# Reading a Nanobody Interface, One Change at a Time

The target is an R3H domain-containing protein from the Parcubacteria group; the sequence used here may be only one domain of it. The binder is a nanobody, a single antibody domain that reaches its target mainly through three loops, CDR1, CDR2 and CDR3. All the structures here are modelled, and whether a change strengthens, weakens or preserves binding is also a computed judgment, not a laboratory result.

Target sequence: MIKENKNILENNADKYYDELKSIIKNFLDKLTVEFSDIEISEDKICPIFLIKTTDSGVLIGNSGESLRALNHIIKKIFEKRFSQYDAKNKMQFSLDINGYYESKIETLKNQTRILAERARMFKSDIKMSPMNAYERMIIHAAFANYPEINTESEGEGKMRRIILKYNKNK

Starting nanobody: EVQLVESGGGLVQPGGSLRLSCAASGGSLSNGLTGWFRQAPGKEREFVAAIDPRKGSTAYADSVKGRFTISADNSKNTAYLQMNSLKPEDTAVYYCAKADRSGTEDWGQGTLVTVSS

This is the structural model for those sequences.
């Protein structure tokens, strides 16, 4: 999103938003997935297309793997349809289902807080379950100032995780 | 998919300053989090700072808080790490990383910072 004033810019963005909704709706229809609405966030830099559905499990999949694939596919379809739009300035967006990403992050933060407190109480390090890079960066940022706890990333690929390390001098 | 190129590393005396840059191409920094990490010889890679370029919110490791400032210029698709009051223990290869909400991560090749008299 470029300017505050903006009827012309909003109209152009509205055109692409309508086209993107159409792509999403058509794809969900082919999957025979029922949904009630697709809401667009007010974040104009990277809008979130929030799909409201009671069929969320099949769209989200195990640990969000299906949702990640859905995001990738819809982006490729959109890019192909609008390949000549502006090669230097690709439109950014993401899809979410029923607020899955936000809920997952909040749950993760809560779990991390519990484990960090245990690490402090027992003065020992705790390994968390594997998680993706976004989740690890969220934890690094959110717990950067947590008393007596340092966060480290450890492991490779899909096995990469956060270690909550006890540090009495922090 | 996003390509990250760090620059600005070098040799500096204790108490000095450096500014690192992380230029992104092939995608936008603003659709996720951007962070700086560092790895000193013989040590594990550690978190330094992160920024959400859309919100401007930042976080810092305690070891650099008050001395380092992370920022982003969305118009240049570039993140920066301003490092002041450098200490010998800040010597490391500094890496820029981007992580989007889907879990995709991209890393730069790193830039060496040496703090020595």
């Amino acid at each position: 999103m470029i300017k505050e004033n903006k009827n012309i810019l909003e109209n152009n963005a509205d055109k692409y938003y309508d086209e993107l909704k159409s792509i999403i709706k058509n794809f969900l229809d082919k999957l025979t997935v029922e949904f009630s609405d697709i809401e667009i966030s007010e974040d104009k830099i990277c809008p979130i297309f929030l799909i409201k559905t009671t069929d969320s499990g099949v769209l989200i999949g195990n640990s969000g793997e299906s949702l990640r694939a859905l995001n990738h596919i819809i982006k490729k379809i959109f890019e192909k349809r609008f390949s000549q739009y502006d090669a230097k300035n690709k439109m950014q967006f993401s899809l979410d289902i029923n607020g899955y990403y936000e809920s997952k992050i909040e749950t993760l933060k809560n779990q991390t807080r519990i484990l960090a407190e245990r690490a402090r109480m027992f003065k020992s390090d705790i390994k968390m379950s594997p998680m993706n890079a976004y989740e690890r960066m969220i934890i690094h940022a959110a717990f950067a100032n947590y008393p007596e706890i340092n966060t480290e990333s450890e492991g490779e690929g899909k096995m990469r995780r956060i270690i909550l390390k006890y540090n009495k001098n922090k | 998919e996003v390509q990250l190129v760090e620059s600005g590393g070098g040799l500096v005396q204790p108490g000095g300053s450096l500014r690192l840059s992380c230029a992104a191409s092939g995608g936008s920094l603003s659709n996720g989090l951007t962070g700086w990490f560092r790895q000193a010889p013989g040590k594990e890679r550690e978190f330094v700072a992160a920024i959400d370029p859309r919100k401007g919110s930042t976080a810092y490791a305690d070891s650099v808080k008050g001395r380092f400032t992370i920022s982003a210029d969305n118009s240049k698709n570039t993140a920066y790490l301003q490092m002041n009051s450098l200490k010998p223990e800040d010597t490391a290869v500094y890496y820029c990383a981007k992580a989007d909400r889907s879990g995709t991560e991209d890393w730069g090749q790193g830039t060496l910072v040496t703090v020595s008299s």

Residues are numbered sequentially along each chain, not by an antibody scheme.

The site poses a mixed chemical problem. Helical target residues Tyr134, Met137 and Ile138 offer a greasy surface, which the binder's Leu33 covers. Nearby lie polar and charged groups: the target's Gln92 meets the binder's Ser28, and its Asp43 meets Arg54. A good binder must bury the first kind of surface without leaving the second unsatisfied.

## 1. Serine 30 to arginine, serine 102 to glycine

This variant is predicted to be advantageous, and both changes carry forward. In CDR1, Ser30 only grazes the target's Ile45 and Cys46, whereas Arg30 packs against Ile45 and forms a salt bridge with Asp43. Opposite charges probably help here. In CDR3, Gly102 gains a backbone hydrogen bond to the target's Arg68. Arg54, itself unchanged, now also packs on Ile48 and bonds to the backbone of Cys46. The two changes arrive together, so neither can claim the gain.

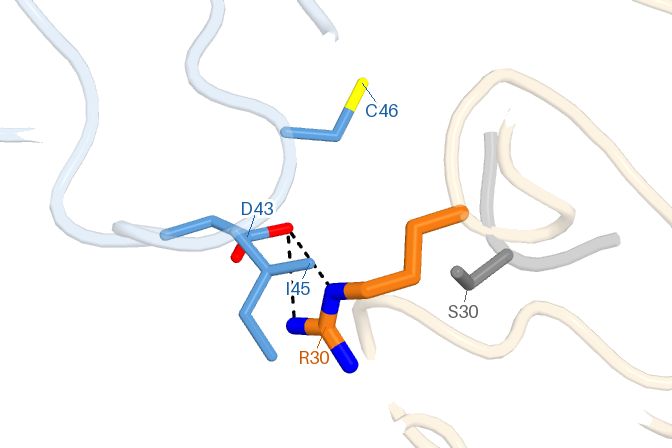
Serine 30 to arginine, with the old side chain in gray, the new one in orange and target residues Asp43, Ile45 and Cys46 in blue. Here and below, any dashes link polar atoms that lie close in one sampled model; the description keeps to bonds found in a majority of the models.

## 2. Arginine 54 to asparagine, alanine 59 to leucine

Here the prediction is strongly damaging, and the parent sequence stays as it was. Both positions belong to CDR2. In the parent sequence, Arg54 pairs with the target's Asp43, hydrogen-bonds to the backbone of Cys46 and packs on Ile48, while the small Ala59 rests on Ala141. The variant yields no trustworthy placement, so its new contacts cannot be read. One likely factor is that asparagine, being neutral, cannot replace arginine's salt bridge, but leucine 59 may share the blame.

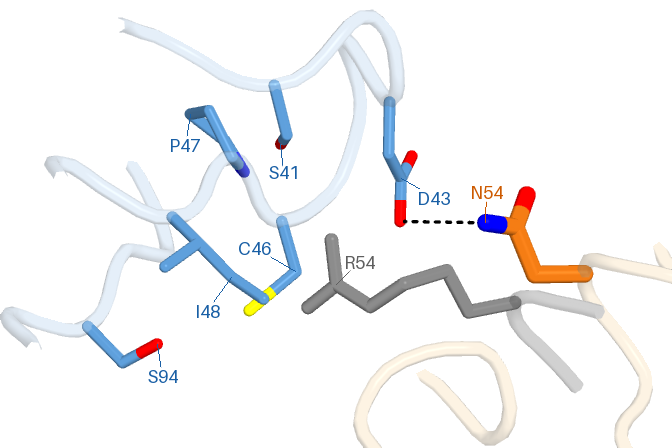
Arginine 54 to asparagine, near target residues Asp43, Cys46 and Ile48.

## 3. Serine 28 to leucine, asparagine 31 to aspartate, alanine 99 to tryptophan

The model judges this variant strongly damaging, so none of its changes is kept. In the parent sequence, CDR1 residue Ser28 packs on the target's Gln92 and bonds to it through its own backbone; Asn31 sits against Cys46; and Ala99, in CDR3, nestles on Ala133 and Tyr134. The complex is no longer modelled with confidence. Tryptophan's bulk may be hard to fit where alanine sat, though the three changes cannot be separated.

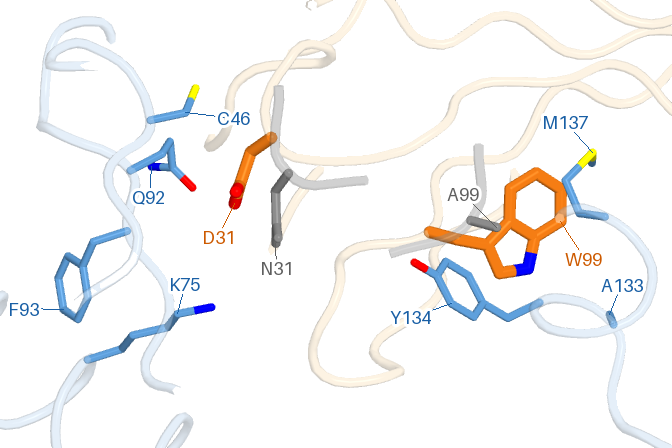
Alanine 99 to tryptophan and asparagine 31 to aspartate, near target residues Cys46, Ala133 and Tyr134.

## 4. Threonine 34 to phenylalanine, arginine 54 to leucine, aspartate 100 to tyrosine

This combination is predicted to be damaging, and the parent sequence is retained. Leu54 keeps only a faint contact with the target's Asp43, losing the salt bridge, the bond to Cys46's backbone and the packing on Ile48. An uncharged side chain cannot pair with aspartate, which plausibly contributes. The two new aromatics add little: Phe34 in CDR1 still just brushes Met137, and Tyr100 in CDR3 just brushes Tyr134, as their predecessors do. Ala99 does gain packing on Met137.

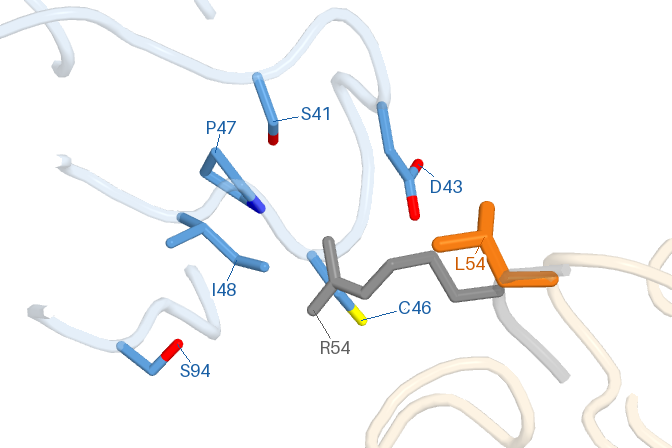
Arginine 54 to leucine, near target residues Asp43, Cys46 and Ile48.

## 5. Glycine 27 to leucine, serine 28 to arginine

Together, these CDR1 changes are predicted to be damaging and are dropped. Leu27 makes no more of the target's Gln92 than Gly27 does, a marginal contact. Arg28 still packs on Gln92, but the backbone hydrogen bond made by Ser28 is gone. Farther away, Arg54 loses its packing on the target's Asp43 and Ile48. The larger side chains may disturb the loop's fit, although the model doesn't show which one matters.

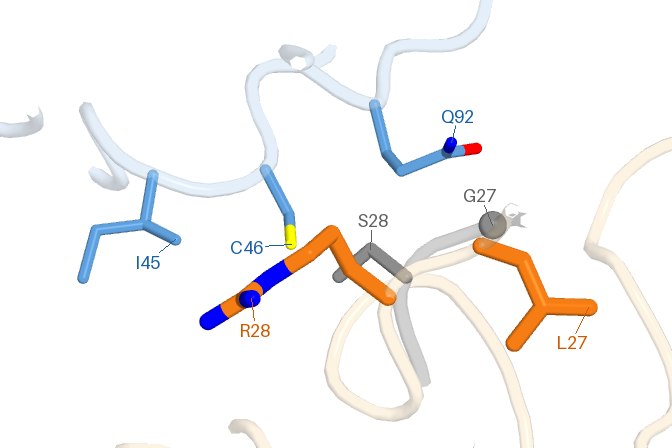
Serine 28 to arginine and glycine 27 to leucine, near target residues Ile45, Cys46 and Gln92.

## 6. Aspartate 100 to glutamine, glycine 103 to serine

This CDR3 variant is predicted to be strongly damaging, leaving the parent sequence in place. Asp100 makes only slight contact with the target's Tyr134, and Gly103 lies lightly against Asn132, Ala133 and Tyr134. Neither looks like an anchor, yet confidence in the bound arrangement disappears. The contacts do not explain so large an effect. Glycine's unusual backbone freedom might matter at 103, but this pair cannot test that.

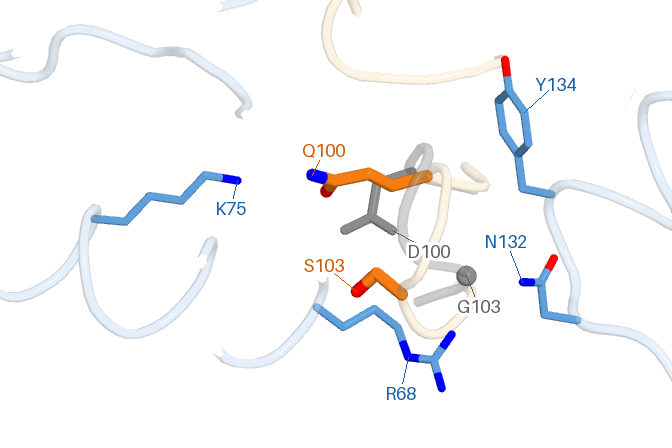
Glycine 103 to serine and aspartate 100 to glutamine, laid onto the earlier design's pose near target residues Asn132 and Tyr134.

## 7. Arginine 30 to isoleucine, glycine 35 to threonine

The pair is predicted to be tolerated, with no clear gain, so the parent sequence keeps Arg30 and Gly35. Ile30 gives up the salt bridge with the target's Asp43 but packs on both Ile45 and Cys46. Greasy contact may partly compensate for the lost charge pairing. Thr35, like Gly35, merely skims Met137. Elsewhere, Lys55 gains a salt bridge with the target's Glu102 and Tyr60 a backbone hydrogen bond to Asn145, while Phe37 loses its packing on Met137.

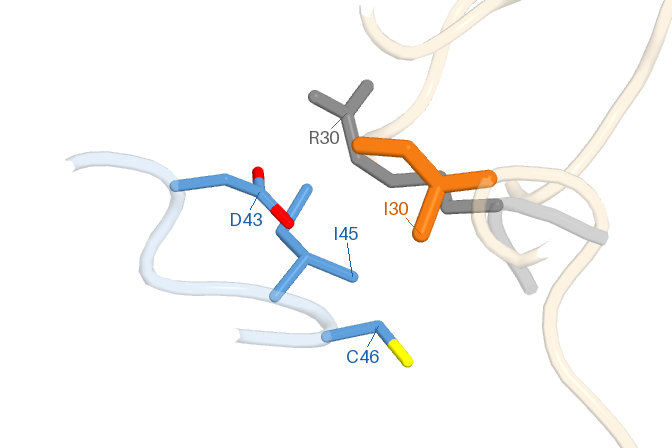
Arginine 30 to isoleucine, near target residues Asp43, Ile45 and Cys46.

## 8. Alanine 97 to tyrosine, aspartate 100 to valine

Predicted to be damaging, this variant is set aside. At the base of CDR3, Ala97 hardly reaches the target's Met137, while Tyr97 packs firmly on it. Val100 keeps the same light touch on Tyr134 as Asp100. New polar contacts also appear, including a salt bridge from Glu105 to the target's Arg160, but Ala59 loses its packing on Ala141. Extra contacts do not guarantee a better prediction, and those listed leave the decline unexplained.

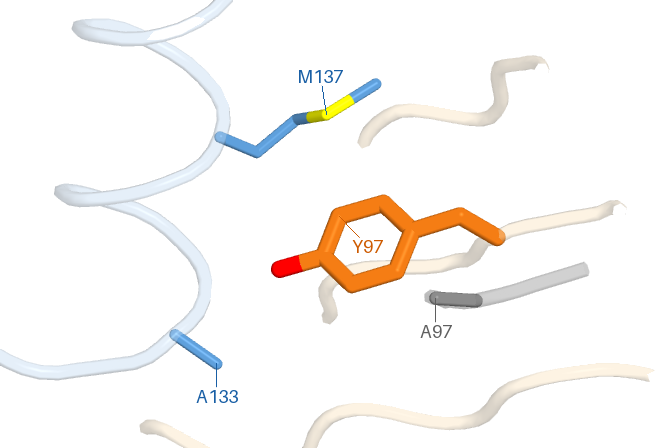
Alanine 97 to tyrosine, near target residues Ala133 and Met137.

## 9. Glycine 35 to asparagine, arginine 101 to lysine

This variant, too, is predicted to be damaging, and the parent sequence is unchanged. Asn35 looks productive: it packs on the target's Met137 and hydrogen-bonds to its backbone. Lys101, in CDR3, keeps the positive charge and the packing on Tyr101 and Tyr134 that Arg101 provides. Against this, framework residue Phe37 loses its packing on Met137. Asparagine may crowd a spot that suits glycine, but the contacts alone do not settle it.

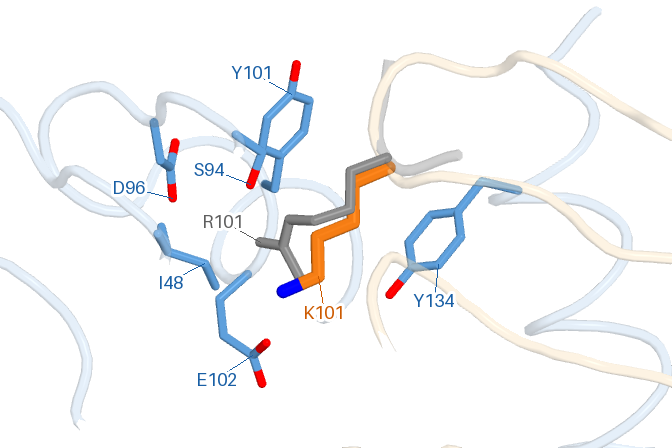
Arginine 101 to lysine, near target residues Tyr101, Glu102 and Tyr134.

## 10. Aspartate 100 to leucine, arginine 101 to leucine

Two adjacent leucines in CDR3 are predicted to be damaging, so neither is adopted. Leu101 still packs on the target's Tyr101 and Tyr134, and Leu100 touches Tyr134 as faintly as Asp100 does. The one listed loss is remote: Ser28 no longer packs on Gln92. Replacing two charged residues with greasy ones could be unfavorable where little new surface is buried, but this is only a tentative reading.

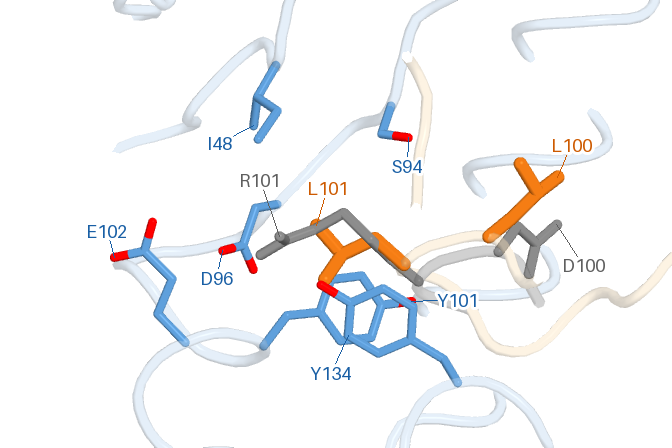
Arginine 101 to leucine and aspartate 100 to leucine, near target residues Tyr101 and Tyr134.

## 11. Serine 28 to threonine, asparagine 31 to tyrosine, arginine 101 to proline

This variant is predicted to be advantageous, and all three changes enter the parent sequence. Asn31 packs only on the target's Cys46; Tyr31 also reaches Ile48 and Ser94, and hydrogen-bonds to Ser94. A side chain both aromatic and polar plausibly suits this mixed surface. Thr28 adds packing on Cys46 but loses the backbone bond to Gln92. Pro101 preserves the contacts with Tyr101 and Tyr134. The gain belongs to the trio, not demonstrably to Tyr31.

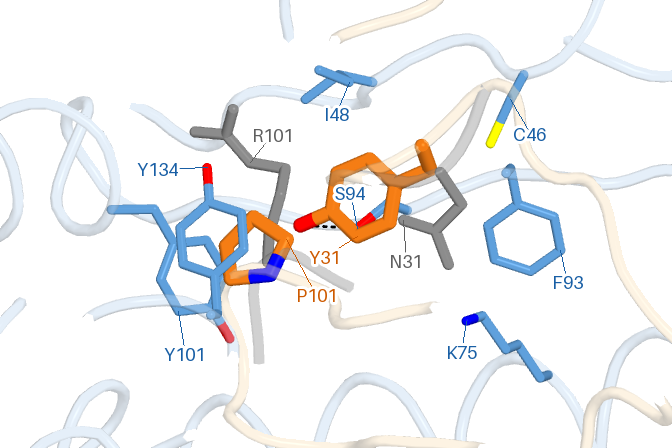
Asparagine 31 to tyrosine and arginine 101 to proline, near target residues Cys46, Ile48, Ser94 and Tyr101.

## 12. Tyrosine 31 to phenylalanine, glycine 102 to glutamine

The model calls this variant tolerated, essentially level with the parent sequence, which therefore remains. Phe31 lacks tyrosine's hydroxyl and loses the hydrogen bond to the target's Ser94, along with packing on Ile48. Meanwhile, Gln102 replaces glycine's slight contacts with packing on Asn71 and Tyr101 and hydrogen bonds to Asn71 and Ser94. The polar gain at 102 may offset the loss at 31, but the pair does not prove it.

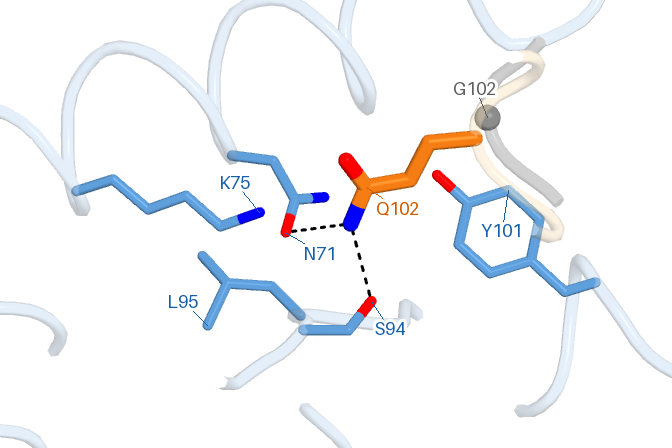
Glycine 102 to glutamine, near target residues Asn71, Ser94 and Tyr101.

## 13. Leucine 33 to tryptophan, arginine 54 to lysine

This pair is predicted to be strongly damaging and is not carried forward. Trp33 keeps Leu33's packing on the target's Tyr134, Met137 and Ile138 and adds Ala141. Lys54, however, only skims Asp43: the salt bridge, the bond to Cys46's backbone and the packing on Ile48 all vanish. Lysine is positively charged too, so charge alone seems insufficient at 54, though tryptophan's bulk could also be at fault.

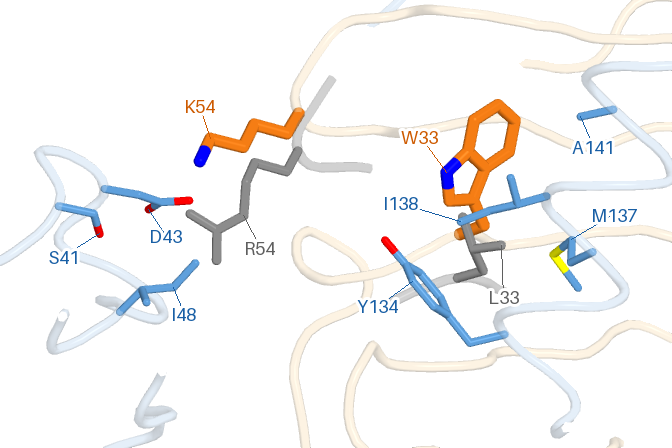
Leucine 33 to tryptophan and arginine 54 to lysine, near target residues Asp43, Ile48, Met137 and Ala141.

## 14. Glycine 102 to glutamine, glutamate 105 to serine

With Tyr31 in place, this CDR3 pair is predicted to be advantageous, and both changes join the parent sequence. Gln102 packs on the target's Asn71 and Tyr101 and hydrogen-bonds to Asn71 and Ser94. Its polar side chain probably suits these polar neighbors. Ser105 gives up Glu105's packing on Ala133, keeping only a trace of contact. Tyr31 loses Ile48 but holds its hydrogen bond to Ser94. How much each change contributes remains open.

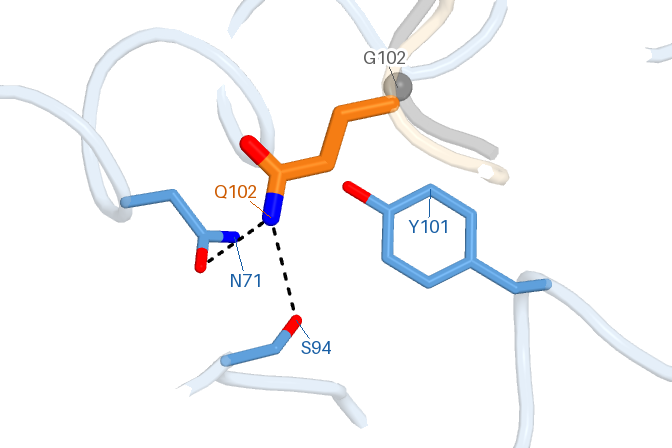
Glycine 102 to glutamine, near target residues Asn71, Ser94 and Tyr101.

## 15. Tyrosine 31 to arginine, serine 105 to asparagine

The prediction here is strongly damaging, and the parent sequence stands. Arg31 packs on the target's Cys46 but loses both the packing on Ser94 and the hydrogen bond to it. Arg54 also loses its bond to the backbone of Cys46. Asn105 gains packing on Ala133, which evidently does not compensate. A second positive charge close to Arg30 and Arg54 may be unwelcome, although the asparagine change is not tested separately.

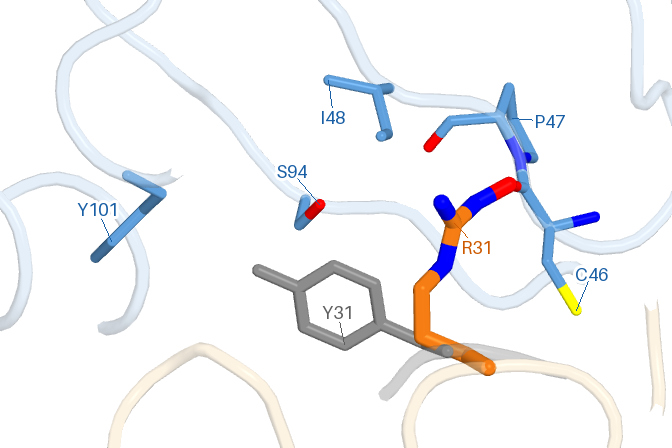
Tyrosine 31 to arginine, near target residues Cys46, Ile48 and Ser94.

## The best design

The best design is the variant that brings in Gln102 and Ser105. It also carries Thr28, Arg30, Tyr31 and Pro101, and is predicted to be a large improvement on the starting nanobody.

Best nanobody: EVQLVESGGGLVQPGGSLRLSCAASGGTLRYGLTGWFRQAPGKEREFVAAIDPRKGSTAYADSVKGRFTISADNSKNTAYLQMNSLKPEDTAVYYCAKADPQGTSDWGQGTLVTVSS

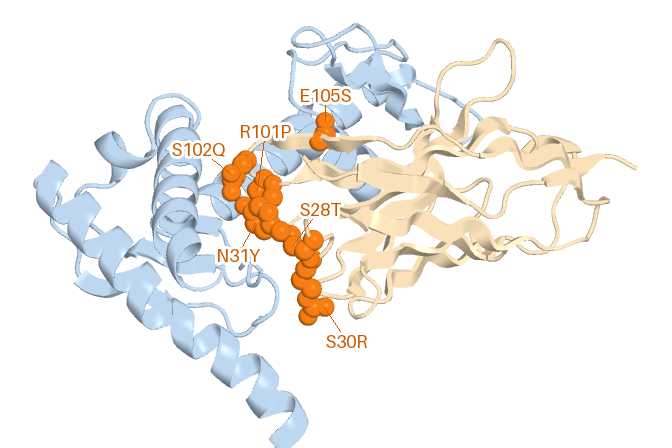
The whole final complex, with the target in pale blue, the binder in pale orange and the side chains that differ from the start as orange spheres.

## What this target wants from a binder

The predictions favor an arginine at 54, reaching the target's Asp43, Ile48 and the backbone of Cys46. Asparagine, leucine and lysine there all occur in damaging variants, though always with other changes. Arginine at 30 adds a second partner for Asp43, but isoleucine is tolerated alongside threonine 35, so that salt bridge looks helpful rather than essential.

At 31, the predictions favor an aromatic side chain, ideally tyrosine, which can also hydrogen-bond to Ser94. Phenylalanine is tolerated when glutamine 102 accompanies it; aspartate and arginine appear only in strongly damaging combinations. Glutamine at 102 suits the polar pair Asn71 and Ser94, while threonine at 28 and proline at 101 belong to a successful group without proven individual credit.

Leucine at 33 covers the greasy surface of Tyr134, Met137 and Ile138. Small alanines at 59 and 99 fit against the helices, and the bulkier replacements tried there belong to failing combinations. Aspartate 100 is also best left alone: every variant that replaces it is predicted to be damaging, although none tests it by itself. Above all, the predictions advise against trading the Arg54 contacts for extra bulk, or judging a change by added contacts alone.